# A minibinder against S-adenosylmethionine decarboxylase

The target, S-adenosylmethionine decarboxylase from Actinomyces (possibly a single domain of it): MQPASICSVGFRLSGAQRDTLDDLEAIERALRRVADAAALTPVASVHHRFQPQGISAVLVLAESHIAIHTWPEERTAHVTLTSCRDLPADTIVSVSRLLKGDLGAGTVVSGTVVV

The starting design, a minibinder of 78 residues: QNLAGLSPEEQEFQVQARMDMIVILMALAASDKSSREEKKEAIRVGRELLEQIKDFLPPYVVDSFRKELDASEARANQ

Predicted structure:
């Protein structure tokens, strides 16, 4: 039996829509669309709202997760997609474009860490 | 694990990963499906993770996590 590799892709969004970053329904919808684009199946959704603003949300997958942490005051968000296998490069591109559109971001920068 | 020795990019990733886990642990502590022991362990680990990252986060974020962990502990002790 070979140990599974963990692949984590981070997406840093800048210039995003302030109201969207503080809108839980929009955030949860964006995470579900990310899961769909990556062909991953959610099993639970959890979140925490900060005062005066900001959301941390996690879409729990069978053996991984997708998380977002938003900073409406800075118009930034960080999304992490963790999987027990490598994600195809075209999937990473699709997710980047999806997040940019859903959150109204000006830029998205991504990076991969294999653990 | 010493976060202060990491590059800024590695620090950001490790801080975000711990925030992810804190949110999950708070949800476990709130779940009716968790035993009292599971809730106490989730809260303990959540506090440990928060201590590891508190200096990398704005105070209002740290305060919000701490308040929720405190409330969860109070509920678990009833």
């Amino acid at each position: 039996m070979q140990p599974a590799s963990i692949c984590s892709v981070g997406f840093r969004l800048s210039g995003a829509q302030r109201d969207t970053l503080d809108d839980l329904e929009a955030i949860e919808r964006a995470l579900r669309r990310v899961a769909d684009a990556a062909a991953l199946t959610p099993v639970a959704s959890v979140h925490h709202r900060f005062q005066p603003q900001g959301i941390s949300a996690v879409l729990v997958l069978a053996e991984s997760h997708i998380a977002i942490h938003t900073w409406p005051e800075e118009r930034t968000a960080h999304v992490t997609l963790t999987s027990c296998r490598d994600l195809p490069a075209d999937t990473i591109v699709s997710v980047s474009r999806l997040l940019k559109g859903d959150l109204g971001a000006g830029t998205v920068v991504s990076g991969t860490v294999v653990v | 694990q010493n976060l202060a020795g990491l590059s800024p990019e590695e620090q950001e990733f490790q801080v975000q990963a711990r925030m992810d886990m804190i949110v999950i642990l708070m949800a476990l502590a709130a779940s009716d499906k968790s035993s009292r022991e599971e809730k106490k362990e989730a809260i303990r680990v959540g506090r440990e993770l928060l201590e590891q990252i508190k200096d990398f986060l704005p105070p209002y974020v740290v305060d919000s996590f701490r308040k929720e962990l405190d409330a969860s502990e109070a509920r678990a002790n009833q």

The site is mostly a face of β-strands, carrying the target's V46, V58, A67 and W71 among the histidines H47, H48, H65, H69 and H78. Target F50 and P52 lie in an adjoining loop, and R12 sits on another strand. The binder covers this surface with helices 1 and 3.

All structures here are predicted, and every effect on binding is judged from those models, without measurement. Each candidate mutates the incumbent, the best design so far, and is compared with it.

## The middle of helix 1

Introducing D20T into the binder greatly increases its predicted affinity for the target. The aspartate hydrogen-bonds to target H65 and H69 and rests against H65 and A67. Threonine gives up H65, keeps a hydrogen bond to H69 and packs against V58 and A67. The backbone of binder Q16 also gains a hydrogen bond to H69, while binder Y60 loses contact with target F50.

Burying a carboxylate beside nonpolar groups costs it its water. Threonine probably suits this mixed surface because it offers a hydroxyl to the histidine and a methyl to the nonpolar neighbours, with no charge to bury. The candidate becomes the incumbent.

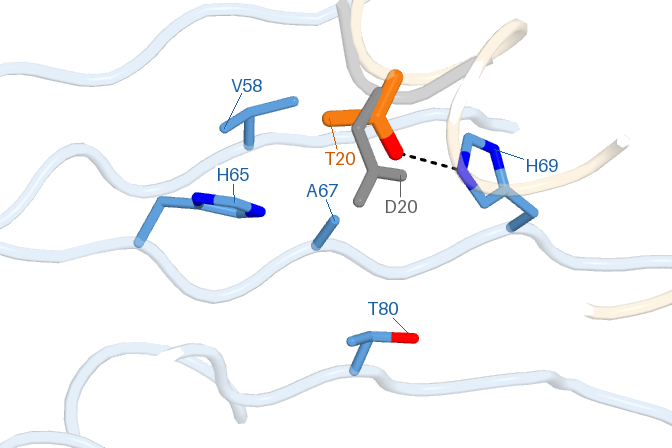
D20T among target V58, H65, A67 and H69, with the old side chain in gray, the new one in orange and target residues in blue. Here and below, any dashes link polar atoms that lie close in one sampled model; the text counts only contacts that most of the models share.

## Helix 3 and the loop before it

V61K renders the binder stickier toward the target in the model. Valine, in helix 3, packs against target F50 and W71. Lysine keeps both contacts and adds a hydrogen bond to the backbone of target T70, while binder Y60 returns to F50. Lysine's methylene chain can serve as a hydrophobic group, and the gain plausibly comes from pairing that packing with a polar tip of sufficient reach. The incumbent now carries D20T+V61K.

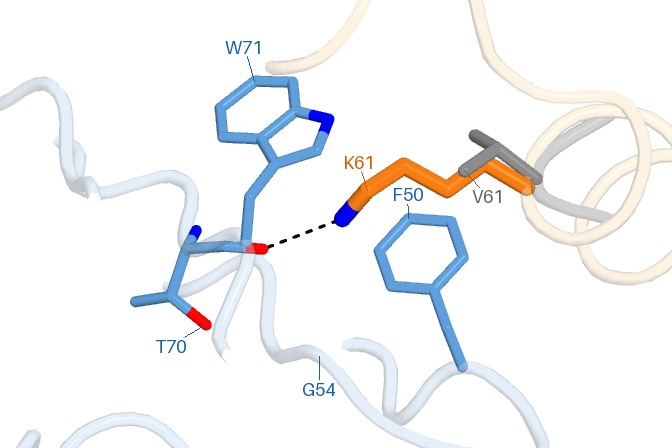
V61K beside target F50, T70 and W71.

With E68R, the predicted affinity stays about where it was. Glutamate in helix 3 rests on target H48. Arginine does too, and adds hydrogen bonds to H48 and the backbone of H47. These may merely replace bonds to water, and the incumbent keeps E68. Binder F13 also touches target S8 here, a contact that comes and goes among candidates without tracking their outcomes.

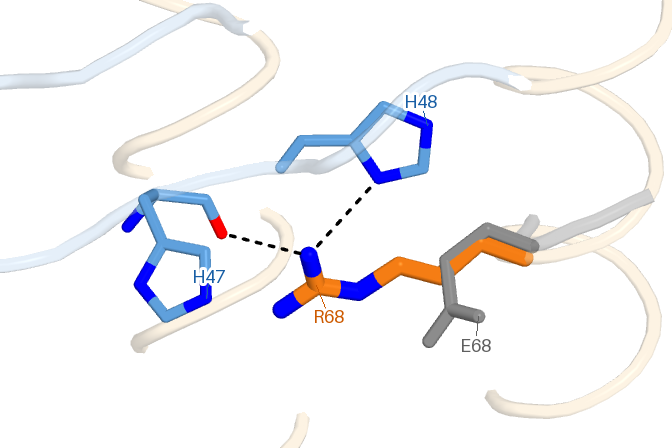
E68R beside target H47 and H48.

Introducing K61S lowers the computed affinity. Serine still touches target F50 but loses lysine's contact with W71 and its hydrogen bond to the T70 backbone, and binder Y60 slips off F50. A polar group alone is evidently insufficient, probably because serine is too short to span the site. Lysine stays.

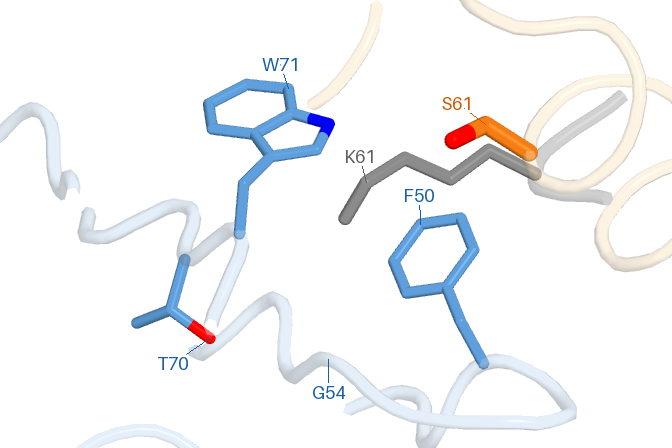
K61S with target F50, T70 and W71.

In the prediction, L57Y makes the binder far less sticky. Leucine, in the loop before helix 3, only grazes target W71, whereas tyrosine packs against it. The added contact does not explain the loss. A bulky ring may be hard to accommodate in this loop, but that is conjecture. The mutation is discarded.

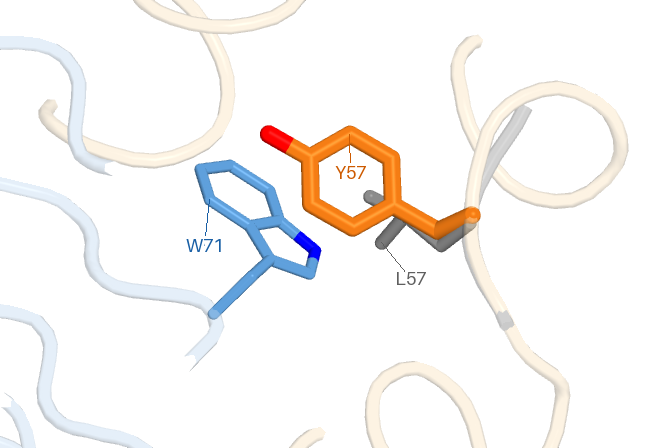
L57Y next to target W71.

With F65R, the modelled affinity falls sharply. Phenylalanine in helix 3 lies against target H48 and F50; arginine retains only F50, and the whole binder shifts. Binder Y60 gains a hydrogen bond and K61 a salt bridge, both to target E74. On helix 1, however, Q16 loses its packing and backbone hydrogen bond with target H69, and V23 leaves target V46. The ring appears to seat both helices in a way that a flexible, charged chain cannot, and F65 is retained.

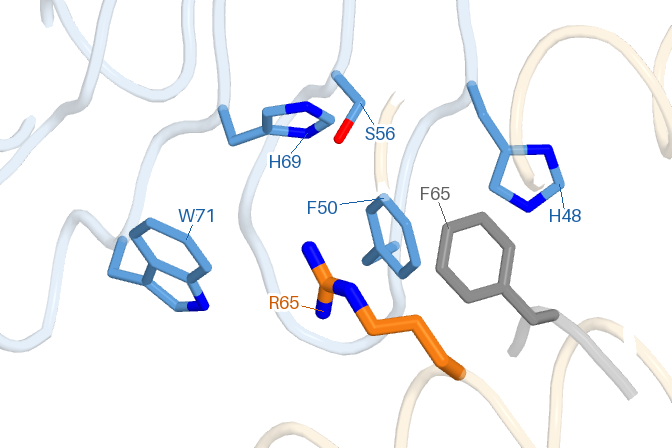
F65R among target H48, F50, H69 and W71.

## Helix 1 and the edges of the site

Introducing Q16S leaves the predicted affinity essentially unchanged. Glutamine in helix 1 packs against target H69 and H78, and serine trades that packing for a hydrogen bond to H78. The bond from the binder's backbone to H69 survives, which may be why the shorter side chain is tolerated. The incumbent stands.

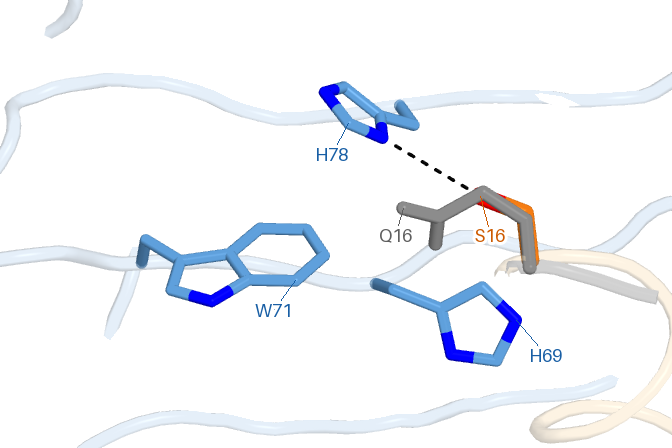
Q16S near target H69, W71 and H78.

E12F renders the modelled binder less sticky. Glutamate, early in helix 1, forms a salt bridge with target R12 and packs against H78. Phenylalanine lies against both residues but cannot pair with the charge. The lost bridge, the bulk of the ring or both could be responsible. E12 remains.

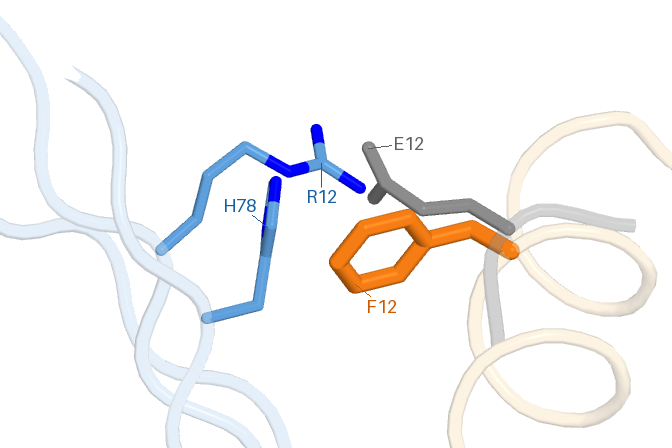
E12F against target R12 and H78.

With L57Q, the expected affinity holds roughly steady. Glutamine, like leucine, just brushes target W71. This loop position apparently does not require a hydrophobic side chain, since a neutral polar one of similar size serves as well. With no clear gain, leucine stays.

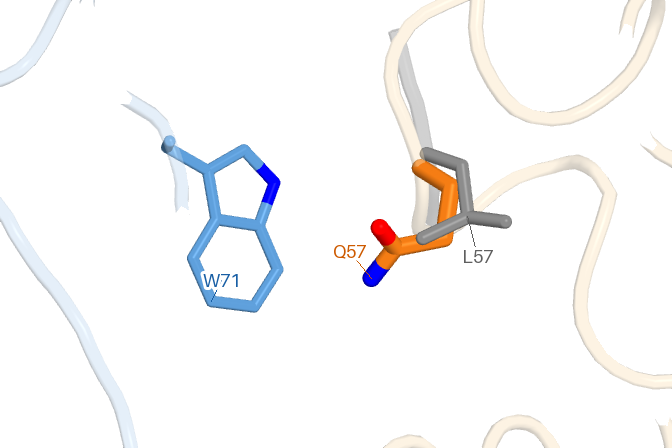
L57Q next to target W71.

Introducing E12I makes no clear difference to the predicted affinity, and it is not adopted. Isoleucine loses the salt bridge to target R12 and makes only glancing contact with R12 and H78. The bridge therefore seems dispensable, and its loss alone is unlikely to explain E12F. An awkward fit of the large ring is the more consistent reading.

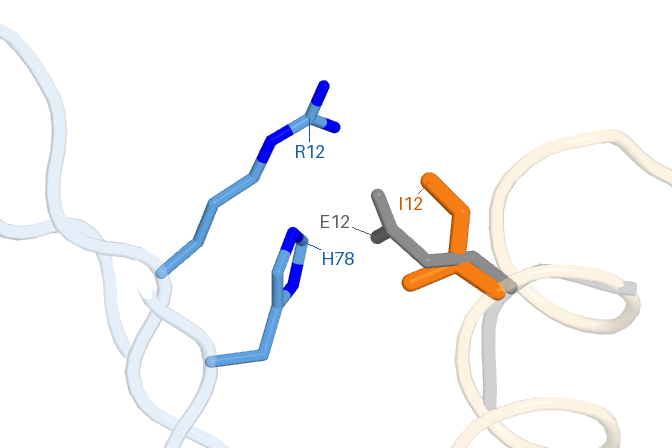
E12I near target R12 and H78.

By prediction, E9D leaves the binder about as sticky as before. Glutamate at this helix 1 position has no steady partner on the target, while aspartate forms a salt bridge with R12. An ion pair at the edge of an interface often yields little because water competes for both charges, which may be the case here. The incumbent is unchanged.

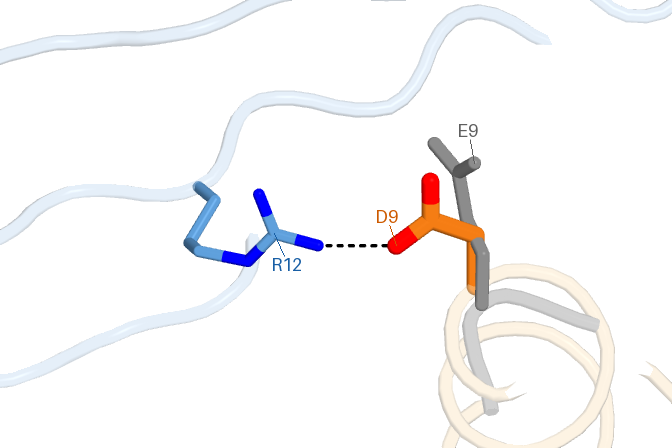
E9D beside target R12.

With F13W, the computed affinity again stays near that of the incumbent. Phenylalanine in helix 1 touches target V113, and tryptophan spreads across G10, F11 and H78 as well. There is room for the larger ring, but the contacts do not show why the extra coverage brings no benefit. F13 is kept.

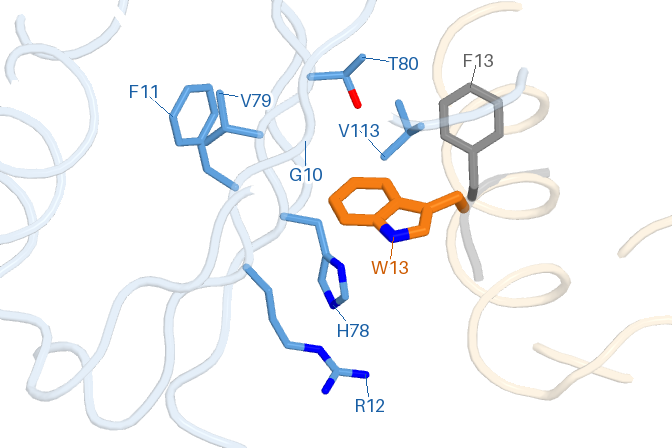
F13W among target G10, F11, H78 and V113.

Introducing I24L has no appreciable effect on the modelled affinity. Both isomers pack from helix 1 against target V58, although binder F13 loses its contact with V113 in this candidate. The V58 patch seems to accept either branching pattern, and isoleucine stays.

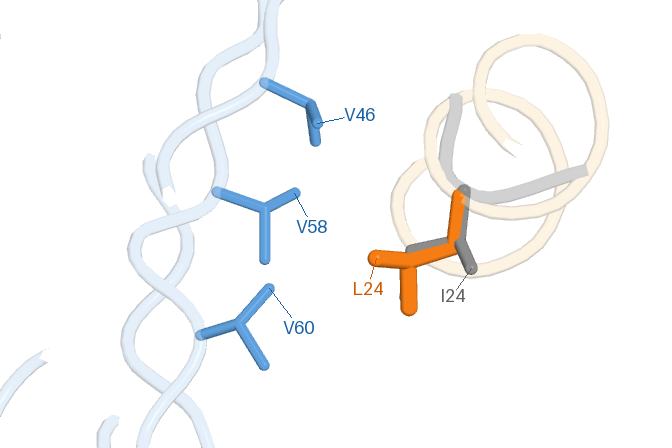
I24L near target V46, V58 and V60.

## Around target W71

L57K is predicted to make the binder less sticky, and it is set aside. Lysine makes no steady contact with the target, losing even leucine's light touch on W71, and binder M19 also comes off that ring. Since glutamine is tolerated here, polarity alone is an unlikely cause. The positive charge or the disturbed packing around W71 may be to blame.

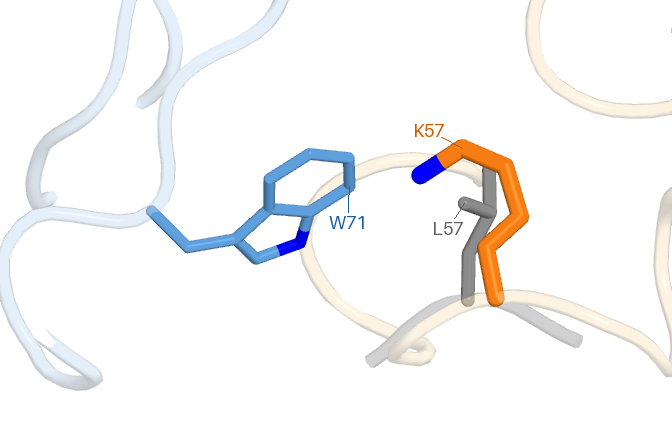
L57K near target W71.

With Q16F, the predicted affinity remains much the same, so glutamine is retained. Phenylalanine preserves the packing on target H69 and H78 and extends it to W71. Glutamine, serine and phenylalanine all keep the backbone hydrogen bond to H69, suggesting that the placement of the main chain matters more here than the side chain.

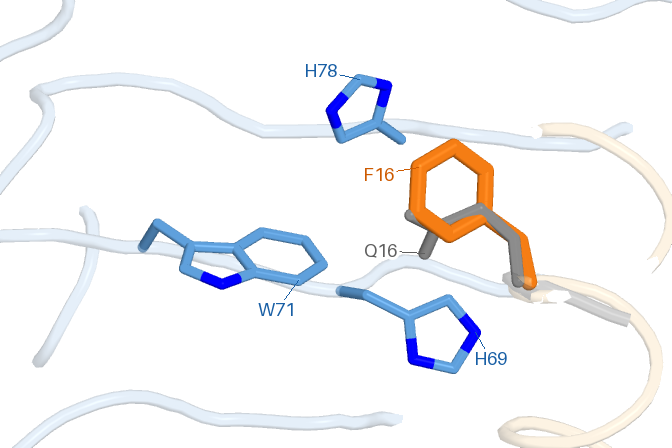
Q16F against target H69, W71 and H78.

Introducing K61A greatly reduces the expected affinity. Alanine touches target W71 but loses F50 and the hydrogen bond to T70. Binder Y60 moves from F50 to W71, and on helix 1 both V23 and I24 lose target V58. Serine and alanine each retain only part of the aromatic contact that valine and lysine make, which suggests that this position needs enough size to reach F50 and W71 together. The incumbent keeps K61.

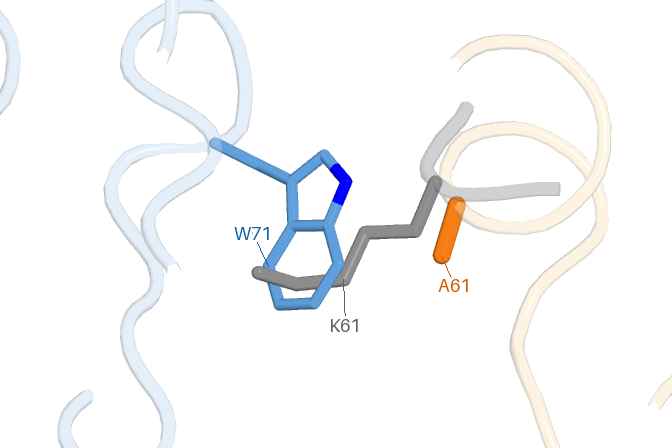
K61A beside target W71, with the old binder laid onto the new pose.

## The whole interface

The best design carries D20T+V61K. Its interface is confidently modelled, and its predicted affinity is far above that of the starting design.

Its sequence: QNLAGLSPEEQEFQVQARMTMIVILMALAASDKSSREEKKEAIRVGRELLEQIKDFLPPYKVDSFRKELDASEARANQ

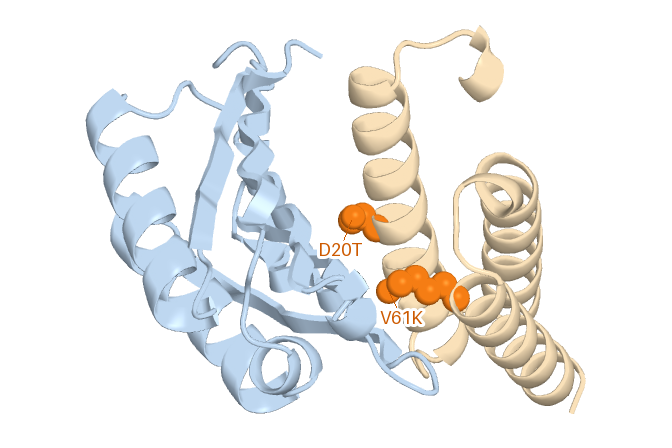
The final complex, with the target in pale blue, the binder in pale orange and the side chains that differ from the start as orange spheres.

## What the target asks of a binder

The predictions single out binder positions 20, 61 and 65. At 20 they favor threonine over aspartate: a small, neutral residue that packs against target V58 and A67 while hydrogen-bonding to H69. At 61 they favor lysine, long enough to lie along target F50 and W71 and bond to the T70 backbone. At 65 they favor keeping phenylalanine against target H48 and F50.

Around these, binder M19, V23, M26 and A27 supply nonpolar packing, while Y60 and S64 hydrogen-bond to target E73 and H48, respectively. None of these is mutated, so their individual importance is unknown. Position 24 accepts isoleucine or leucine, and positions 9, 13, 16 and 68 tolerate the alternatives tried without clear gain.

The models disfavor short side chains at 61, arginine at 65, phenylalanine at 12, and tyrosine or lysine at 57. Added contacts at the edges bring no clear predicted benefit. What the predictions favor is a close nonpolar fit over the target's strands and aromatic rings, with polar groups placed to reach H69 and the backbone of T70.